User: The target is a DUF3168 domain-containing protein from Nocardiopsis: MVAWLAERLPEVRVCTKLPAAERLREELPVVRVRRAPGGQSTHAGETTVLFELDALDTDPEVVWATTRAATEELVALSTRFYQNVLVDDVRLHSGPGQATHPDPELYRTFQIVRLASRSDG

The starting design is a 94-residue minibinder: GPPRIRGEGSLKENLKILKKILKKYLSKKEAKKVIKEIKKNVNKDYYKHSMDFSNNYSVSILIDKLPSGRKLVMVSIFKNGKRVVLFIIKLPPQ

Co-folded model of the target and the binder:
């Protein structure tokens, strides 16, 4: 997931952990990807995984453009073979929506994306 | 961090400024290729393209139609994979 998005969106800092506060603004726009609970996340029988995506920027229009780009490029994984996994379906599970961030100059969006991959059949 | 530059005015005016910025990093021919690619695709609601150039430079273009109806054009210049410029164009609704 992270590697695909980073490959497809070189203009976005894609990470699993936000840069430190003093460096964050230098790295914008940023998308943070984290695995979320609630999917079927067994390594041997994996059929679905949920991922949380946060987009951040000081410009709200850039945040929303970054949000849409992240969704579009992740959905493009659907029905593709990537890193020895057949990805059946990637779709928006919830959001995107505006969220808050402790720094008042940062705009943040939050969305959950569902990835389904082929399991032993 | 890398300079973030916001263009004002018409597409034509923004592209003149962008071309000057591109020429600081790319050859004249390479800069024209980026400008041409933007002009060709600016009417699309979503467009994403990356171009590799000499001396480990690359350029990424993102075009997106905002909910307001405005069009955002983001152009990033990279040296050795590190962004050195982010240029942002905001166009009025069509």
């Amino acid at each position: 997931m992270v590697a695909w998005l980073a490959e497809r969106l070189p203009e976005v800092r894609v990470c699993t952990k936000l840069p430190a506060a003093e460096r964050l603004r230098e790295e914008l726009p940023v998308v943070r990807v984290r695995r979320a609970p609630g999917g079927q996340s067994t390594h041997a029988g994996e059929t679905t995984v949920l991922f949380e995506l946060d987009a951040l920027d000081t410009d709200p229009e850039v945040v929303w453009a970054t949000t849409r780009a992240a969704t579009e490029e992740l959905v493009a994984l659907s029905t593709r073979f990537y890193q020895n996994v057949l990805v059946d379906d990637v779709r928006l599970h919830s959001g995107p929506g505006q969220a808050t961030h402790p720094d008042p100059e940062l705009y943040r969006t939050f969305q959950i994306v569902r990835l389904a991959s082929r399991s032993d059949g | 961090g890398p300079p973030r530059i916001r263009g004002e005015g018409s597409l034509k005016e923004n592209l003149k400024i962008l071309k000057k910025i591109l020429k600081k990093y790319l050859s004249k021919k390479e800069a024209k290729k980026v400008i041409k690619e933007i002009k060709k695709n600016v009417n699309k609601d979503y467009y994403k393209h990356s171009m590799d150039f000499s001396n480990n430079y690359s350029v990424s273009i993102l075009i997106d139609k905002l909910p307001s109806g405005r069009k955002l054009v983001m152009v990033s210049i990279f040296k050795n994979g590190k962004r050195v410029v982010l240029f942002i164009i905001k166009l009025p609704p069509q």

How does it sit?

Reply: Its strands lie across the target's helix from Glu61 to Glu73 and the loop from Leu9 to Glu11. Binder Tyr46, Leu62, Leu66, Leu72, Met74 and Phe78 supply packing, while Arg4, Lys48, Arg70 and Lys90 pair with target carboxylates. All structures and binding effects here come from evaluating modelled interfaces, not from measurement.

User: The first round is Ser60→Ile, at a binder strand position that hydrogen-bonds to target Glu11. What happens?

Reply: Predicted affinity increases, making this the working design. Ile60 packs against target Pro10 and Glu11, and that nonpolar contact may outweigh the lost hydrogen bonds from positions 60 and 46.

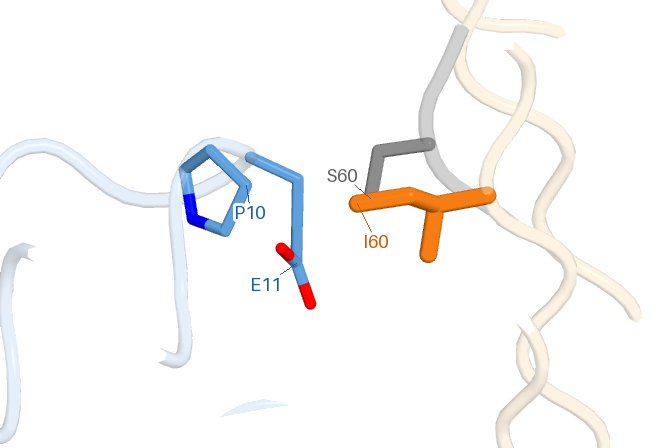
Ser60→Ile beside target Pro10 and Glu11, with the old side chain gray, the new one orange and target residues blue. In every panel, a dashed line is a polar contact in that particular model; only those that persist from model to model count as bonds in the text.

User: Binder Lys48 bonds to the target's Arg8 backbone, touches Leu9 and forms salt bridges with Glu11 and Glu73. What about Lys48→Pro?

Reply: Computed binding goes down sharply, and the model finds no reliable placement. Proline cannot make those polar contacts and probably distorts the strand.

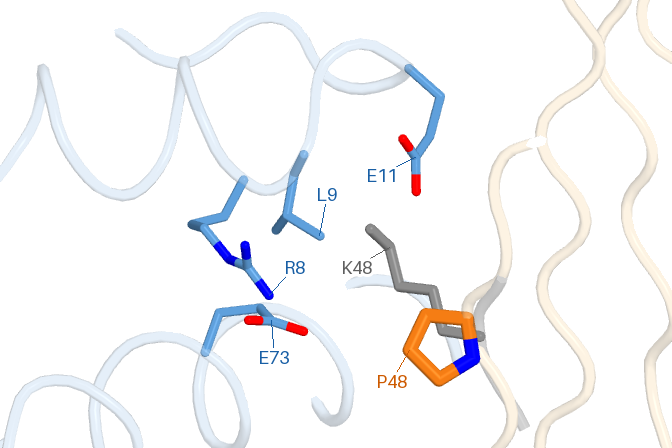
Lys48→Pro with target Arg8, Leu9, Glu11 and Glu73.

User: And Gly1→Tyr, where the binder's tip grazes target Glu26?

Reply: That design is less likely to bind, by the model. Tyrosine does rest against Glu26, so the contacts don't explain the loss.

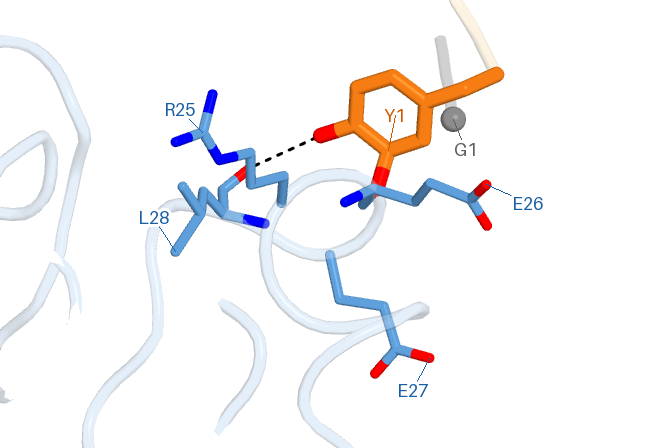
Gly1→Tyr near target Arg25, Glu26, Glu27 and Leu28.

User: Tyr46, on a binder strand, lies against target Arg68, Ala69 and Glu72. How does Tyr46→Leu fare?

Reply: It is far inferior by the score, with no dependable pose. Leucine may be too short and too nonpolar for this charged stretch of helix.

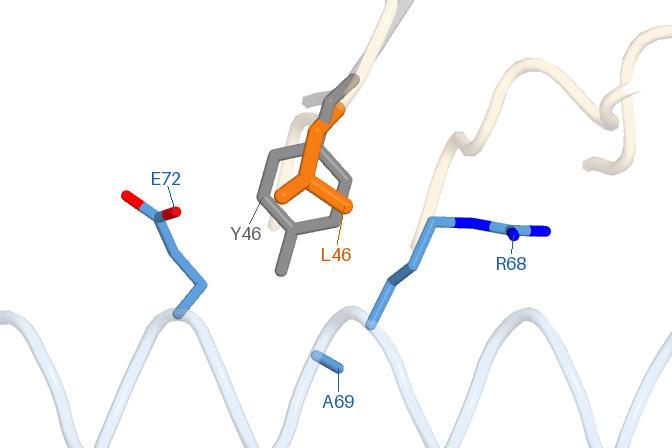
Tyr46→Leu with target Arg68, Ala69 and Glu72.

User: What about Tyr46→Phe, against the same three residues?

Reply: Predicted affinity decreases greatly, although the ring keeps all three contacts. That implicates the hydroxyl, but it has no clear hydrogen bond to the target in the working design, so its role is uncertain.

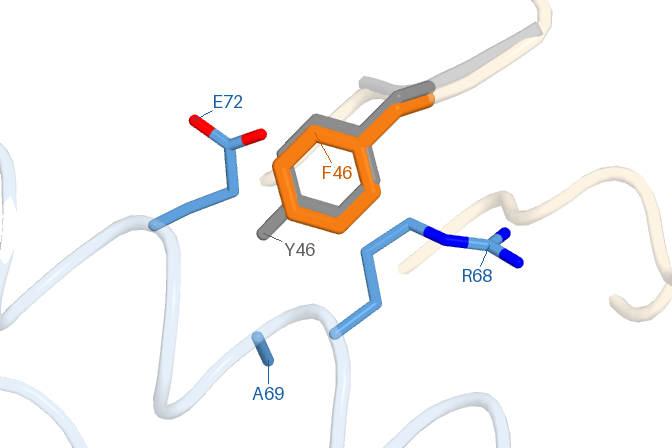
Tyr46→Phe beside target Arg68, Ala69 and Glu72.

User: Binder Ser76, in a strand, only brushes target Glu11. What does Ser76→Ala do?

Reply: It is computed to be strongly unfavorable. Alanine brushes Glu11 too, leaving the drop unexplained by the contacts.

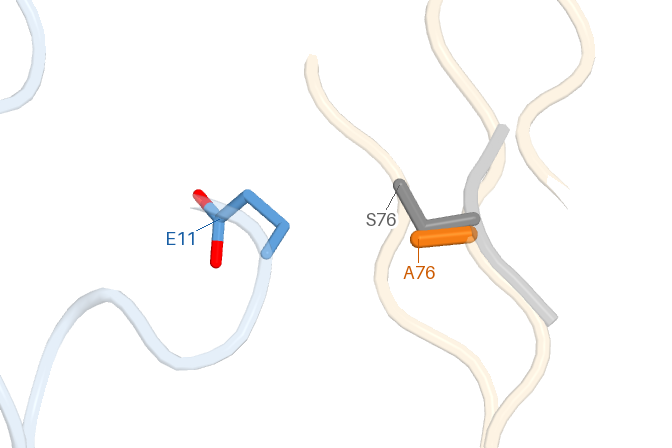
Ser76→Ala near target Glu11.

User: How about Tyr46→His, at the ring covering target Arg68, Ala69 and Glu72?

Reply: The design is much less likely to bind, by the model, and its placement becomes uncertain. A smaller polar ring apparently cannot stand in for tyrosine.

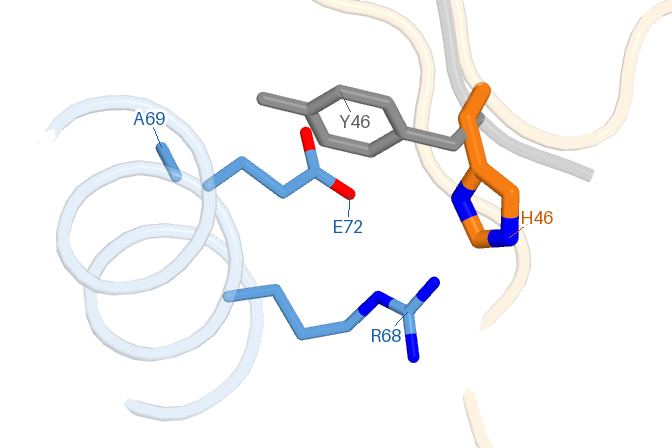
Tyr46→His with target Arg68, Ala69 and Glu72.

User: And Tyr46→Arg, on that same patch?

Reply: Computed binding goes down, though less steeply than with leucine, phenylalanine or histidine. Arginine trades the packing for a salt bridge with target Glu72. The site may prefer a long side chain with a polar tip. Tyr46 stays.

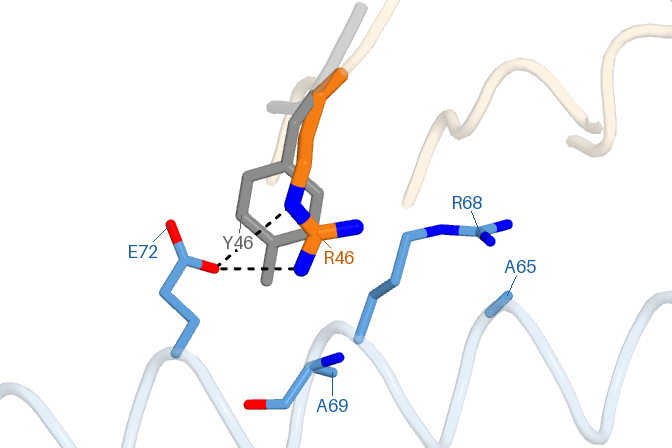
Tyr46→Arg among target Ala65, Arg68, Ala69 and Glu72.

User: Binder Arg70 forms a salt bridge from its strand to target Glu61. What follows from Arg70→Phe?

Reply: Predicted affinity decreases. Phenylalanine finds no lasting partner, and binder Lys90 loses its bridge to target Asp59. This acidic area seems to want a positive charge.

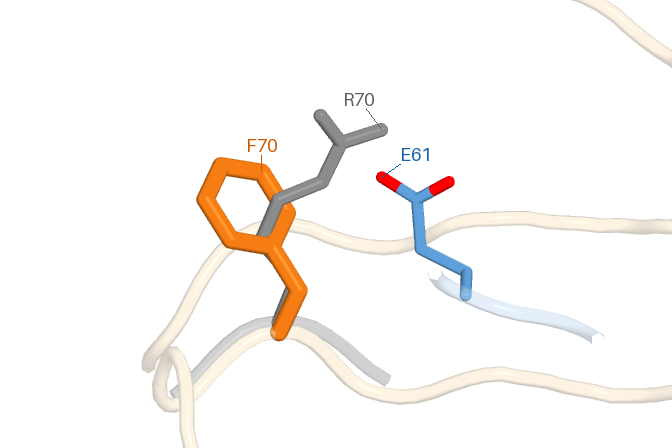
Arg70→Phe near target Glu61.

User: What of Lys48→Arg, where the lysine meets target Arg8, Leu9, Glu11 and Glu73?

Reply: It is superior by the score and joins Ile60 in the working design. Arginine keeps all those contacts despite nearing the like charge of Arg8. Its broader head may share hydrogen bonds more easily.

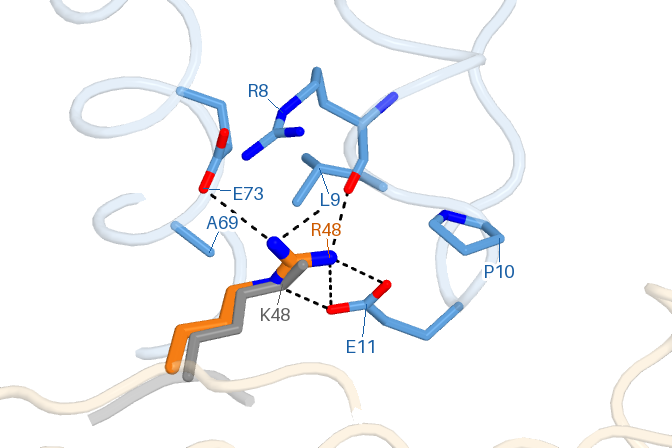
Lys48→Arg among target Arg8, Leu9, Pro10, Glu11, Ala69 and Glu73.

User: This round combines Ile60→Phe, Leu66→Asp, Phe78→Trp and Ile88→Leu. Binder Ile60 and Phe78 pack against target Pro10 and Glu11, Leu66 touches target Glu61, and Ile88 skims target Val62. The result?

Reply: Computed binding goes down heavily, with no credible pose. Larger rings could crowd the target loop, and aspartate could repel Glu61, but no single substitution can be blamed.

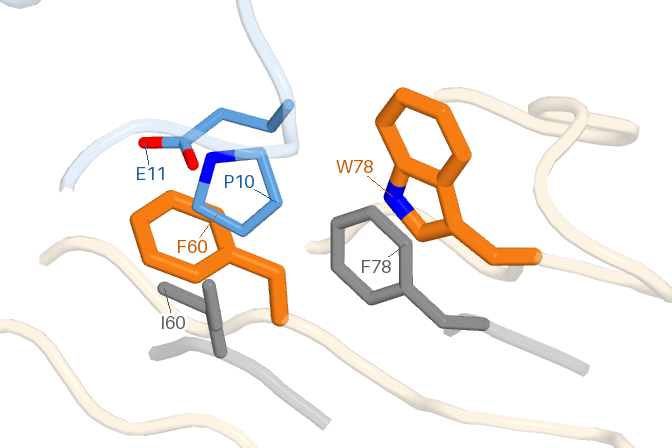
Phe78→Trp and Ile60→Phe beside target Pro10 and Glu11.

User: Next come Ile60→Ser, Asp64→Val, Ser68→Asn and Arg70→Lys. Ile60 sits on target Pro10 and Glu11, Asp64 touches target Ala65 and pairs with target Arg68, and target Glu61 is grazed by Ser68 and bridged by Arg70. How do they do?

Reply: Together they are computed to be favorable, and all enter the working design. Ser60 regains its bond to Glu11, Val64 packs against Ala65 and Arg68, Asn68 remains peripheral, and Lys70 keeps the bridge. Binder Tyr46 again hydrogen-bonds to target Glu73. Better packing on the helix may contribute, but the credit cannot be divided.

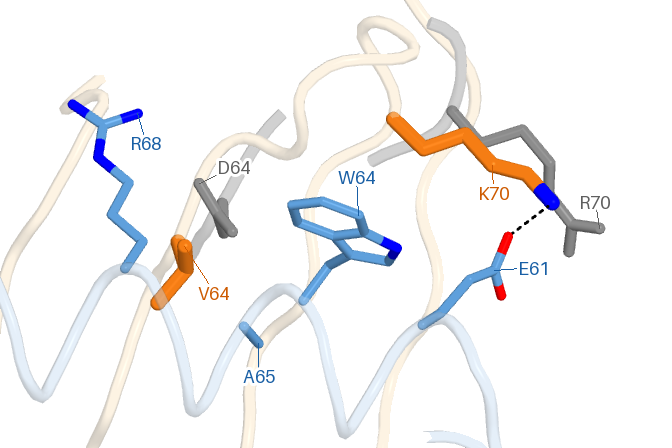
Asp64→Val and Arg70→Lys with target Glu61, Trp64, Ala65 and Arg68.

User: Binder Leu72 reaches from its strand to target Glu61, Val62 and Ala65. What about Leu72→Val?

Reply: Predicted affinity is essentially unchanged, so leucine stays. Valine loses Val62 but keeps the other two, suggesting some latitude in size.

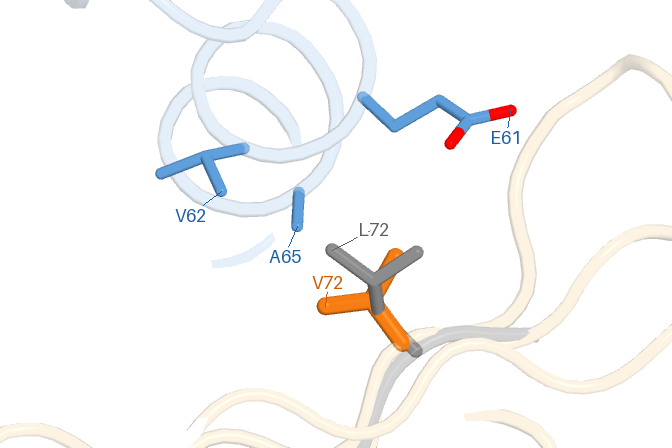
Leu72→Val against target Glu61, Val62 and Ala65.

User: And Arg83→Gln? That binder strand residue hydrogen-bonds to the backbone of target Glu11 and Leu28.

Reply: The design is more likely to bind, by the model, and glutamine is carried forward. It packs against Glu11, while binder Gly1 gains a backbone hydrogen bond with target Glu26. The shorter, neutral side chain may let this edge settle better.

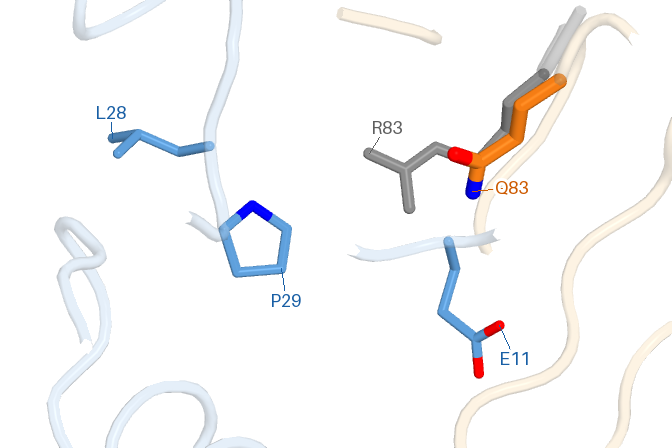
Arg83→Gln near target Glu11, Leu28 and Pro29.

User: Binder Arg48 now packs against target Arg8 and Leu9 and bonds to the Arg8 backbone. What does Arg48→Asn do?

Reply: Computed binding holds about level, and arginine is retained. Asparagine keeps the backbone bond and hydrogen-bonds to target Glu73, so donating hydrogen bonds may matter more here than charge.

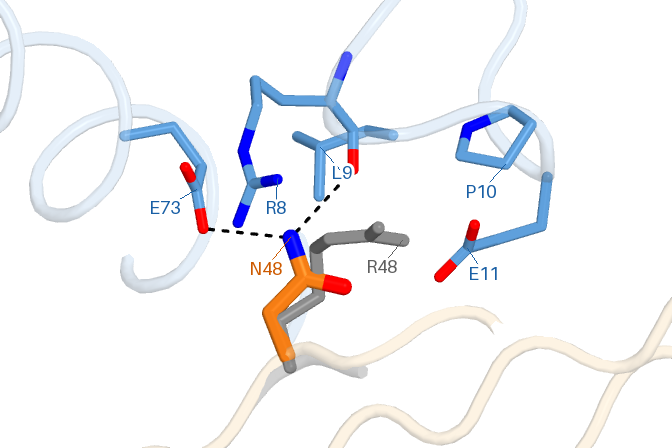
Arg48→Asn among target Arg8, Leu9, Pro10, Glu11 and Glu73.

User: Consider Arg48→Tyr, Leu62→Phe, Val64→Ala and Gln83→Met together. On the target, Arg48 touches Arg8 and Leu9, Leu62 touches Ala69, Val64 touches Ala65 and Arg68, and Gln83 touches Glu11. What happens?

Reply: The set is inferior by the score, and the binder sits differently. Tyr48 meets target Thr71 and Leu92, Phe62 meets target Arg68, Thr71 and Pro96, Ala64 meets target Trp64, and Met83 makes only glancing contact. The added rings may not fit the original site, though no substitution is isolated.

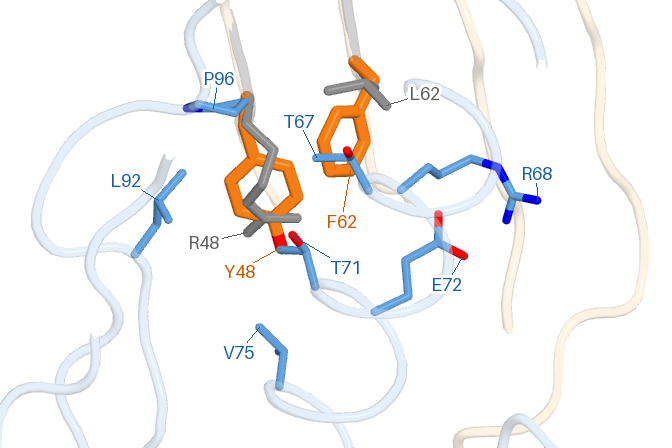
Arg48→Tyr and Leu62→Phe, with the old binder laid onto the new pose, near target Thr67, Arg68, Thr71, Glu72, Val75, Leu92 and Pro96.

User: Asp45, in a binder loop, just reaches target Arg68. How does Asp45→Glu compare?

Reply: It is computed to be about neutral and is not kept. Glutamate forms a salt bridge with Arg68, but an exposed ion pair may gain little over contact with water.

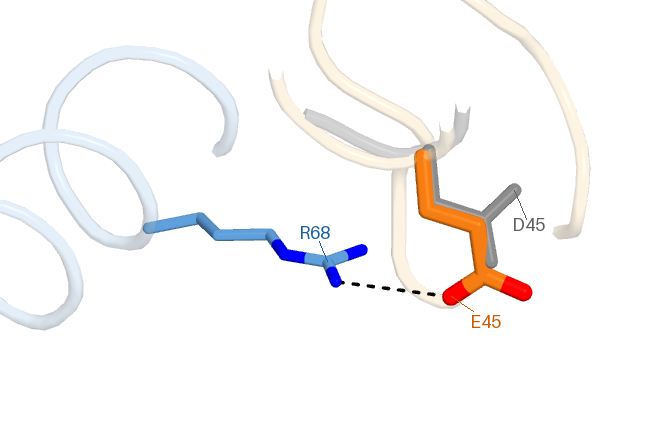
Asp45→Glu beside target Arg68.

User: Which design is best overall, and what does this target want?

Reply: The best carries Lys48→Arg, Asp64→Val, Ser68→Asn, Arg70→Lys and Arg83→Gln. Its predicted affinity is far above the start's, with a confidently modelled interface: GPPRIRGEGSLKENLKILKKILKKYLSKKEAKKVIKEIKKNVNKDYYRHSMDFSNNYSVSILIVKLPNGKKLVMVSIFKNGKQVVLFIIKLPPQ

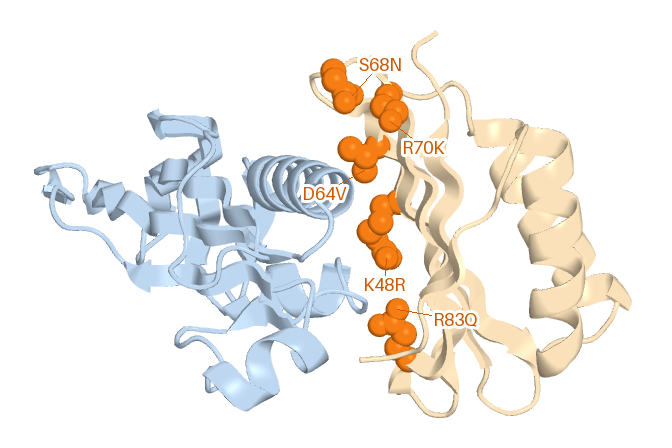
The final complex, with the target pale blue, the binder pale orange and side chains that differ from the start as orange spheres.

The predictions favor tyrosine at binder position 46, over target Ala69, Glu72 and Glu73, and a hydrogen-bond donor such as arginine or asparagine at 48, facing the target's Arg8 backbone. Nonpolar binder residues at 62, 64, 66, 72 and 74 cover the helix, and Phe78 covers target Pro10 and Glu11. Binder Lys70, Lys90 and Arg4 supply positive charge to target Glu61, Asp59 and Asp57. Beside target Glu11, the model favors glutamine at 83 and serine at 76, while either serine or isoleucine can serve at 60.

The predictions argue against replacing Tyr46, putting proline at 48, or placing tyrosine at 1 or phenylalanine at 70. Both combinations that added larger rings also lowered computed binding, although the rings' individual effects are unknown.